# Fitting a nanobody to PTS sugar transporter subunit IIA

How do you cover an oily patch of protein that has charged and polar groups around it? Burying hydrocarbon pays, but pulling a charge out of water costs energy unless it finds a partner. Our target, PTS sugar transporter subunit IIA from Aerococcus, poses this problem to a 114-residue nanobody. All structures and binding effects here are computed, not measured.

Target sequence: MNPSFEGLVSYYPIESVKDRFTVYEKFEKVCQKHQIIDKDYRLSNEFLKREEAGDIEIAPGVVMPHWKDSKILESKIIISPLRPSLAKWNEEIDEVVLVIAVIIKENENETTLKQIISFIQALAKEDFINQLLNGEDFEK

Starting nanobody: QVQLQESGGGLVQAGGSLRLSCAASGSFSSISIMGWYRQAPGKQREFVAISALEITLYAGSVKGRFTISRDNAKNTVYLQMNSLEPEDTAVYYCNVEAGWDNYWGQGTQVTVSA

Predicted starting complex, target first:
């Protein structure tokens, strides 16, 4: 089944990546393809800069890169289990099994912002993280 | 383990301003969700403001008058309260959701006199 990029949340499992740079490039490509960002916007570079500013690991093996910019055309949450996991993400983060990218349009409407906040709050539940990892049931 | 301590409450006349601070005494992720809630005597605790990532949201009754902000270097979240009304009288609580954990402060009293 091909991933759907309709709506706020998209399930996008990623196969056999070498490193986090490849993960970020895949996010950039799908966002360009679906007009979530402009074709000339280097989202992958912004995610790397974001890592320098702070901790993105939200649970053991789960990272949440996030970015807000005026050049983001549509807010999006991309849920990407890594199959297989990456043994080492960066100097501070070891194994990663799940990447949750949160991409935020500047001046986003209140309804969408509430949905993003509700999603982040749901991540406090271990059952929800397990559901995201097993993503074939996500559409139910 | 994070502990939260609110400060900056007090008595103020209607139309006045106060700035609340919430200092964290531990470490938590920069992607933590931070918020302010309040409870008036005899009422349920109600949402005031929340900051998550670069998102801010406010209760309708305070929108345009209150501003939430955060200083990650100081592990502190603020609530700037302008144009205060007697209906804003309450104990104000800081909340931080950090991954799997949910932390609350002890509260600071805000009293707005007519």
């Amino acid at each position: 089944m091909n991933p759907s990029f309709e709506g706020l949340v998209s399930y996008y499992p990623i196969e056999s990546v070498k490193d986090r740079f490849t993960v970020y490039e895949k996010f950039e490509k799908v966002c360009q393809k679906h007009q979530i960002i402009d074709k000339d916007y280097r989202l992958s570079n912004e995610f790397l800069k974001r890592e320098e500013a702070g901790d993105i690991e939200i649970a053991p093996g789960v990272v949440m890169p996030h970015w807000k910019d005026s050049k983001i055309l549509e807010s999006k949450i991309i849920i990407s289990p890594l199959r297989p996991s990456l043994a080492k993400w960066n100097e501070e983060i070891d194994e990663v099994v799940l990447v949750i990218a949160v991409i935020i349009k500047e001046n986003e409407n209140e309804t969408t912002l509430k949905q993003i906040i509700s999603f982040i709050q749901a991540l406090a539940k271990e059952d929800f993280i397990n559901q995201l990892l097993n993503g074939e049931d996500f559409e139910k | 383990q994070v502990q939260l301590q609110e400060s900056g409450g007090g008595l103020v006349q209607a139309g006045g301003s106060l700035r609340l601070s919430c200092a964290a005494s531990g470490s938590f992720s920069s992607i933590s969700i931070m918020g302010w809630y309040r409870q008036a005597p005899g009422k349920q605790r109600e949402f005031v403001a929340i900051s998550a990532l670069e998102i801010t949201l406010y209760a309708g009754s305070v929108k345009g008058r209150f501003t939430i902000s955060r200083d990650n270097a100081k592990n502190t979240v603020y609530l700037q309260m302008n144009s205060l009304e007697p209906e804003d009288t309450a104990v104000y609580y800081c909340n931080v959701e950090a991954g799997w954990d949910n932390y609350w402060g002890q509260g600071t009293q805000v009293t707005v006199s007519a």

Numbering runs sequentially along each chain, without an antibody scheme. Mutations are always in the nanobody, whose binding loops are CDR1, CDR2 and CDR3. Each candidate is built from, and compared with, the best design so far.

## I33K/L57N

Problem: Ile33 in CDR1 rests against target Ile120 and Gln121, while Leu57 in CDR2 meets Glu110, Leu113, Lys114 and Ile117 on a target helix. What happens when both become polar?

Solution: Predicted binding is much weaker, and the starting design stays. No reliable bound arrangement emerges; lysine and asparagine may be poor partners for the helix's isoleucines.

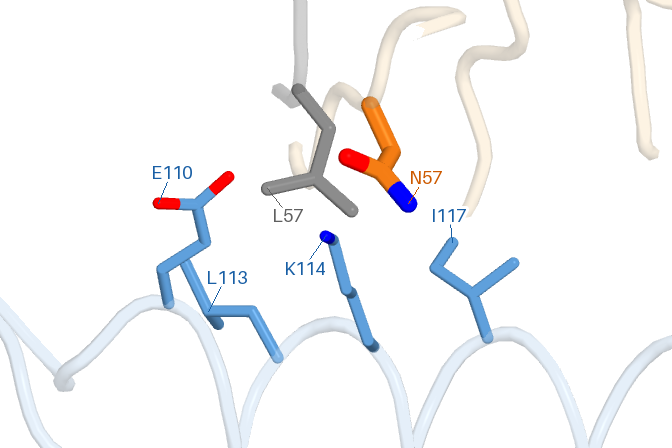
L57N beside target Glu110, Leu113, Lys114 and Ile117, with the old side chain gray, the new one orange and target residues blue. The close-ups each come from a single predicted structure, whose polar contacts are dashed; the description keeps to bonds found in a majority of the models.

## I33A/Y58S

Problem: Ile33 contacts target Ile120 and Gln121, and Tyr58 in CDR2 grazes target Glu110. What does shrinking both do?

Solution: It weakens predicted binding. Ala33 only brushes target Gln121, and Ser58 makes no lasting contact. Uncovering target Ile120 is a plausible cost.

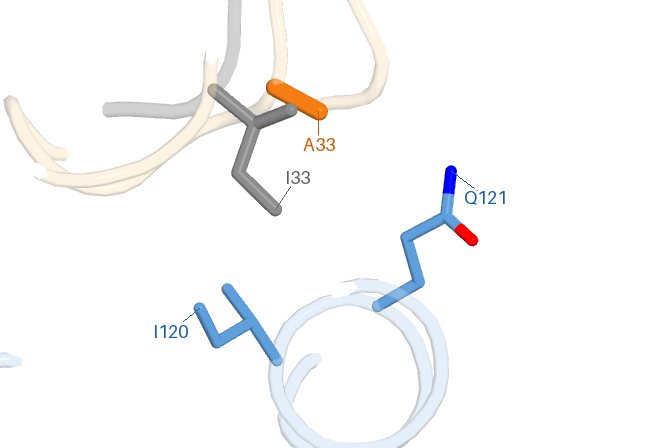
I33A with target Ile120 and Gln121.

## E54D/W100F

Problem: Glu54 in CDR2 leans on target Lys68 and hydrogen-bonds to it through its own backbone. Trp100 in CDR3 covers target Ala59, Ala124, Lys125, Glu126 and Ile129. How do smaller relatives fare?

Solution: Predicted binding is about the same, so the starting design remains. Asp54 preserves both interactions, as a backbone bond needs no particular side chain. Phe100 retains target Ala124 and Lys125, suggesting that a smaller ring suffices.

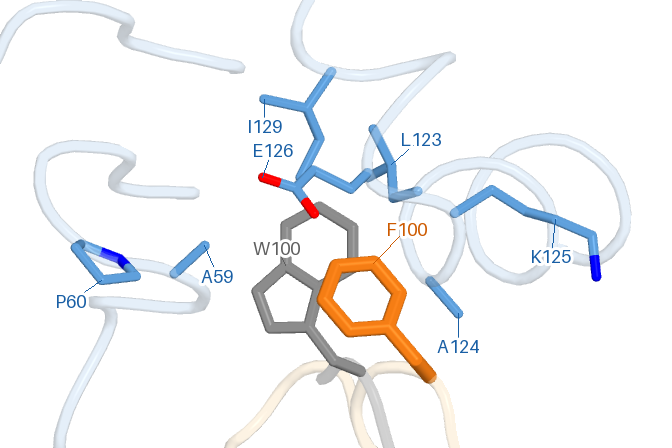
W100F amid target Ala59, Ala124, Lys125, Glu126 and Ile129.

## S30N/E54L/I55F

Problem: Ser30 in CDR1 hydrogen-bonds to the backbone of target Asp55, and Glu54 engages target Lys68. The nanobody's Ile55 nestles among target Ile104, Leu113, Ile116 and Ile117. What follows from asparagine, leucine and phenylalanine here?

Solution: This candidate has weaker predicted binding, and its placement is uncertain. A rigid ring may fit the hydrophobic cluster less well than Ile55, though either other mutation could contribute.

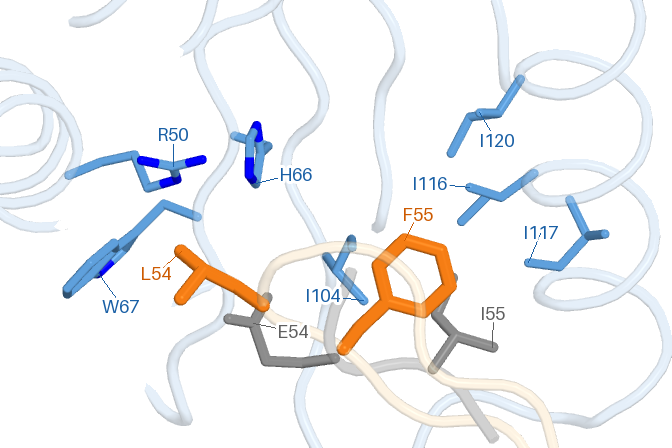
I55F and E54L near target His66, Trp67, Ile104, Ile116 and Ile117.

## I33A/L53Q/E97N

Problem: Leu53 in CDR2 sits against target Met64, His66, Val102, Ile104 and Ile120. Ile33 touches target Ile120 and Gln121, and Glu97 in CDR3 hydrogen-bonds to that glutamine. How do an alanine and two amides compare?

Solution: Far weaker binding is predicted, with no dependable structure. Gln53 would bring a polar group into a mostly oily pocket, probably compounding the loss of bulk at position 33.

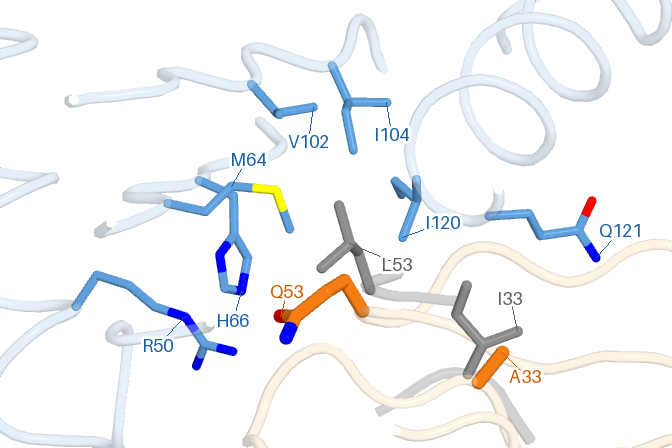
L53Q and I33A laid onto the earlier design's pose, with target Met64, Val102, Ile104, Ile120 and Gln121.

## L53Q/G99Y

Problem: Leu53 occupies that pocket, while Gly99 in CDR3 skims target Ile58 and Ala124. What if glutamine at 53 comes with tyrosine at 99?

Solution: Again, predicted binding is much weaker, and the contacts cannot be trusted. The shared L53Q is a natural suspect, although tyrosine could also crowd CDR3.

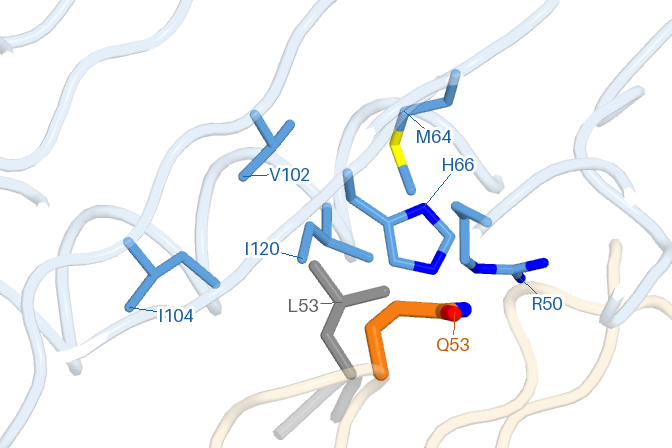
L53Q among target Met64, His66, Val102, Ile104 and Ile120.

## I31V/I50F/L53P

Problem: Ile31 in CDR1 touches target Ile58, Met64 and His66, Ile50 in CDR2 meets target Ile117, and Leu53 fills the pocket. What do different nonpolar shapes bring?

Solution: They leave predicted binding far weaker, without a settled pose. Proline restricts the backbone and reaches less far than leucine, so it may distort CDR2, but its effect is not isolated.

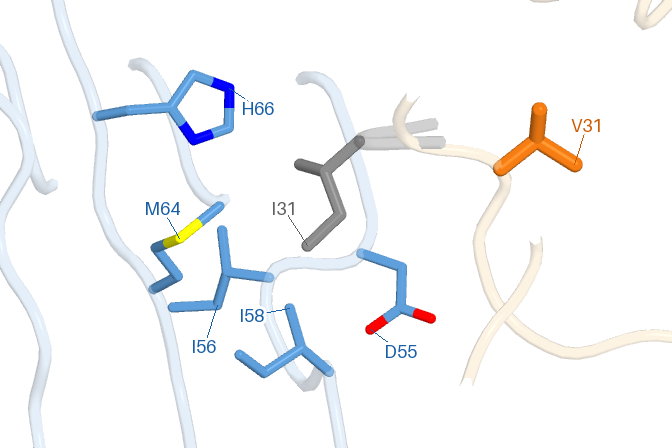
I31V overlaid on the earlier design's pose, beside target Ile58, Met64 and His66.

## L53F/L57F

Problem: Leu53 faces the target's strands around Val102, and Leu57 lies along its helix around Lys114. How does phenylalanine do at both?

Solution: Predicted binding comes out weaker. No clear geometry shows why, though flat, larger rings may fit poorly where branched chains sat.

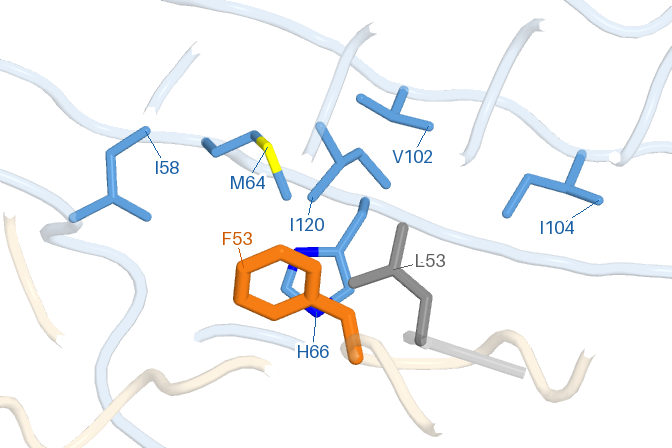
L53F with target Met64, His66, Val102, Ile104 and Ile120.

## E97D/G99L

Problem: Glu97 hydrogen-bonds to target Gln121, and Gly99 hardly reaches target Ile58 and Ala124. What comes of shortening one and enlarging the other?

Solution: Predicted binding is essentially unchanged, and neither mutation is kept. Leu99 settles against target Ile58 and Leu123, but Asp97 loses the hydrogen bond. Leu57 also slips from target Glu110, and Trp100 from target Lys125, so gains and losses may cancel.

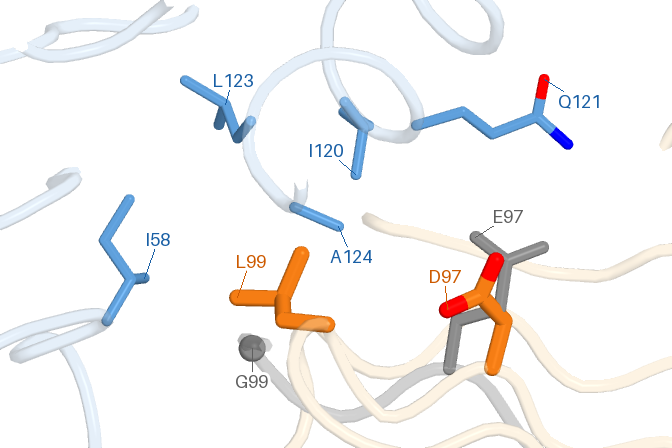
G99L and E97D near target Ile58, Gln121, Leu123 and Ala124.

## A52M/L53K/G99M

Problem: Ala52 in CDR2 lightly touches target Ile117 and Ile120, as Gly99 does target Ile58 and Ala124. What if both become methionine while lysine replaces Leu53 in the pocket?

Solution: The prediction is much weaker binding, with no convincing placement. Burying lysine's charge is probably costly, and the methionines may add crowding.

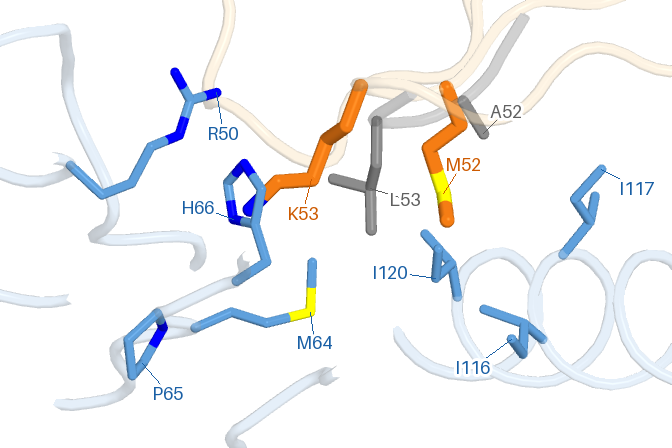
L53K and A52M laid onto the earlier design's pose, near target Met64, His66, Ile117 and Ile120.

## M34V/L57D/E97Q

Problem: Met34 in CDR1 has no consistent target contact. Leu57 spans target Glu110, Leu113, Lys114 and Ile117, and Glu97 bonds to target Gln121. What happens with valine at 34, a charge added at 57 and one removed at 97?

Solution: Predicted binding is stronger, making this the best design so far. Asp57 lies against target Lys114, though close to the like-charged Glu110, and Gln97 trades the hydrogen bond for contact with target Ala124. Ser29 and Ile31 now reach target Asp55, and Ile50 reaches target Gln121. The interface may have resettled favorably, but these contacts single out no cause.

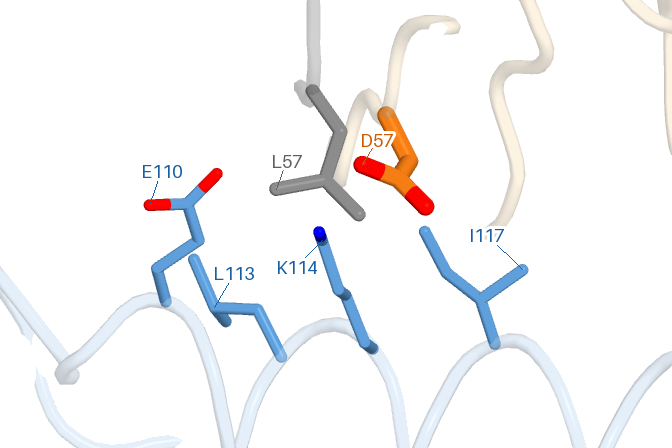
L57D beside target Glu110, Leu113, Lys114 and Ile117.

## I50F/D57G

Problem: Ile50 now contacts target Ile117 and Gln121, and Asp57 contacts target Lys114. What does adding a ring at one and removing the other's side chain do?

Solution: Binding is predicted to be far weaker, so both mutations are dropped. The pose is uncertain; phenylalanine may crowd the target helix while glycine loosens CDR2.

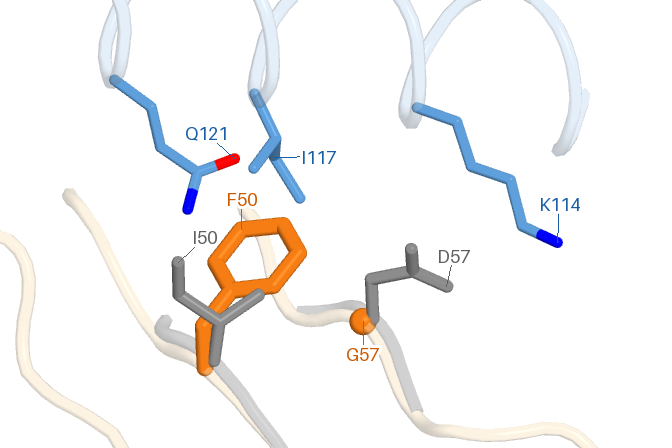
I50F and D57G overlaid on the earlier design's pose, with target Lys114, Ile117 and Gln121.

## L53I/W100F

Problem: In the best design so far, Leu53 touches target Met64, His66, Val102 and Ile120. Trp100 covers target Ala59, Pro60, Ala124, Glu126 and Ile129 and hydrogen-bonds to the target backbone at Leu123. How do an isomer and a smaller ring compare?

Solution: The pair gives stronger predicted binding and is carried forward. Ile53 exchanges target Met64 for Ile104. Phe100 gives up the hydrogen bond and target Pro60 but adds Lys125, while Ser29 leaves target Asp55. Isoleucine's earlier branch may suit the pocket, although E54D/W100F, made on another background, cannot establish that Phe100 is neutral.

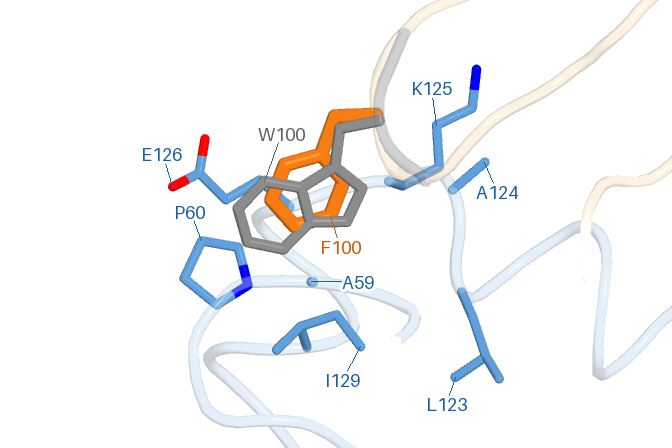
W100F with target Ala59, Pro60, Leu123, Ala124, Lys125, Glu126 and Ile129.

## A52V/T56S

Problem: Ala52 now rests on target Ile120, and Thr56 in CDR2 grazes target Ile117. What if the first grows and the second shrinks?

Solution: Predicted binding is stronger, and both mutations join the best design so far. Val52 stays on target Ile120, while Ser56 brushes target Leu113 and Ile117. Glu54 picks up its backbone bond to target Lys68, framework Lys63 presses against target Glu110, and Asp57 is no longer near that acid. A small shift in CDR2 may thus ease repulsion.

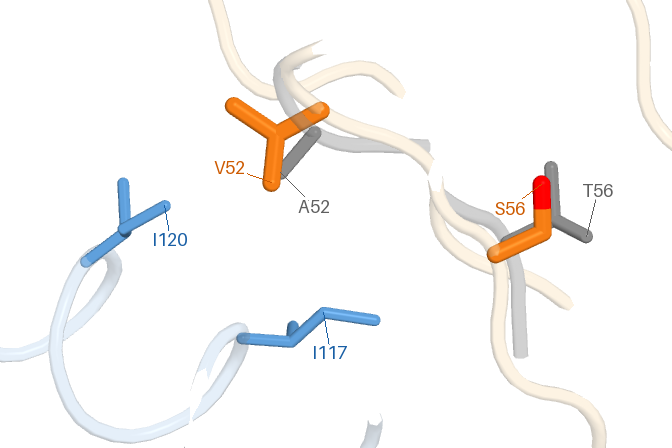
A52V and T56S beside target Ile117 and Ile120.

## I31Y/E54Q/D57T

Problem: Ile31 sits against target Ile56, Ile58 and Met64, Glu54 bonds to target Lys68, and Asp57 meets target Lys114. What results from introducing tyrosine and neutralizing both acids?

Solution: Predicted binding is much weaker, and the candidate is set aside. Tyr31 touches target Asp55 and Ile58 and bonds to the target backbone at Glu57, but leaves Ile56 and Met64. Gln54 keeps its backbone bond, Thr57 contacts target Leu113, Lys114 and Ile117, and Gln97 loses target Ala124. Lost hydrophobic cover or reduced attraction to the target's lysines may matter, but the contacts do not explain so large a drop.

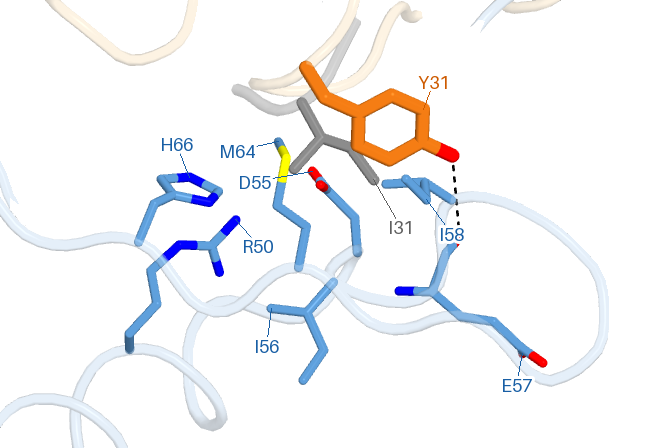
I31Y among target Asp55, Ile56, Glu57, Ile58 and Met64.

## M34V/A52V/L53I/T56S/L57D/E97Q/W100F

The best design overall combines these mutations, and its predicted binding is much stronger than the starting nanobody's, with a confidently modelled interface.

Final nanobody: QVQLQESGGGLVQAGGSLRLSCAASGSFSSISIVGWYRQAPGKQREFVAISVIEISDYAGSVKGRFTISRDNAKNTVYLQMNSLEPEDTAVYYCNVQAGFDNYWGQGTQVTVSA

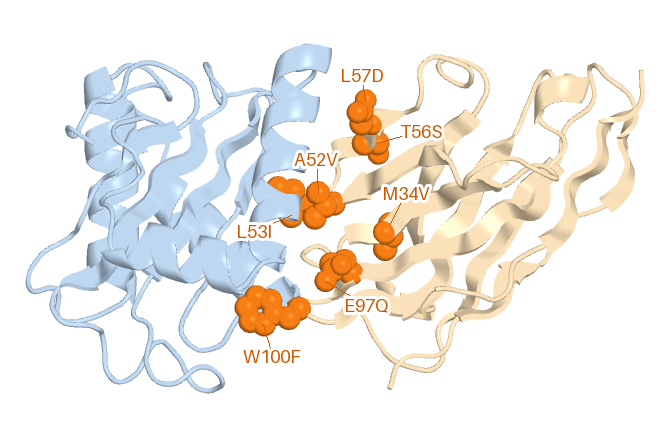
The whole final complex, with the target pale blue, the nanobody pale orange and side chains that differ from the start as orange spheres.

## What this target wants

The predictions favor branched hydrophobic side chains at the center. Nanobody Ile53 and Ile55 cover the patch around target Val102, Ile104 and Ile116. Nanobody Ile33, Ile50 and Val52 line the target helix at Ile117 and Ile120, while Ile31 covers target Ile56, Ile58 and Met64. An aromatic ring at nanobody position 100 suits the surface around target Ala124, and phenylalanine appears sufficient.

At the rim, the favored design is polar: Ser30 hydrogen-bonds to target Arg50 and His66, the Glu54 backbone bonds to target Lys68, Asp57 meets target Lys114, and Lys63 forms a salt bridge with target Glu110.

Because mutations always come in groups here, advice on single positions is inference. Still, the predictions argue against glutamine, lysine or proline at nanobody position 53, aromatic rings at 31, 50, 53 or 55, and a tiny or charged residue at 33.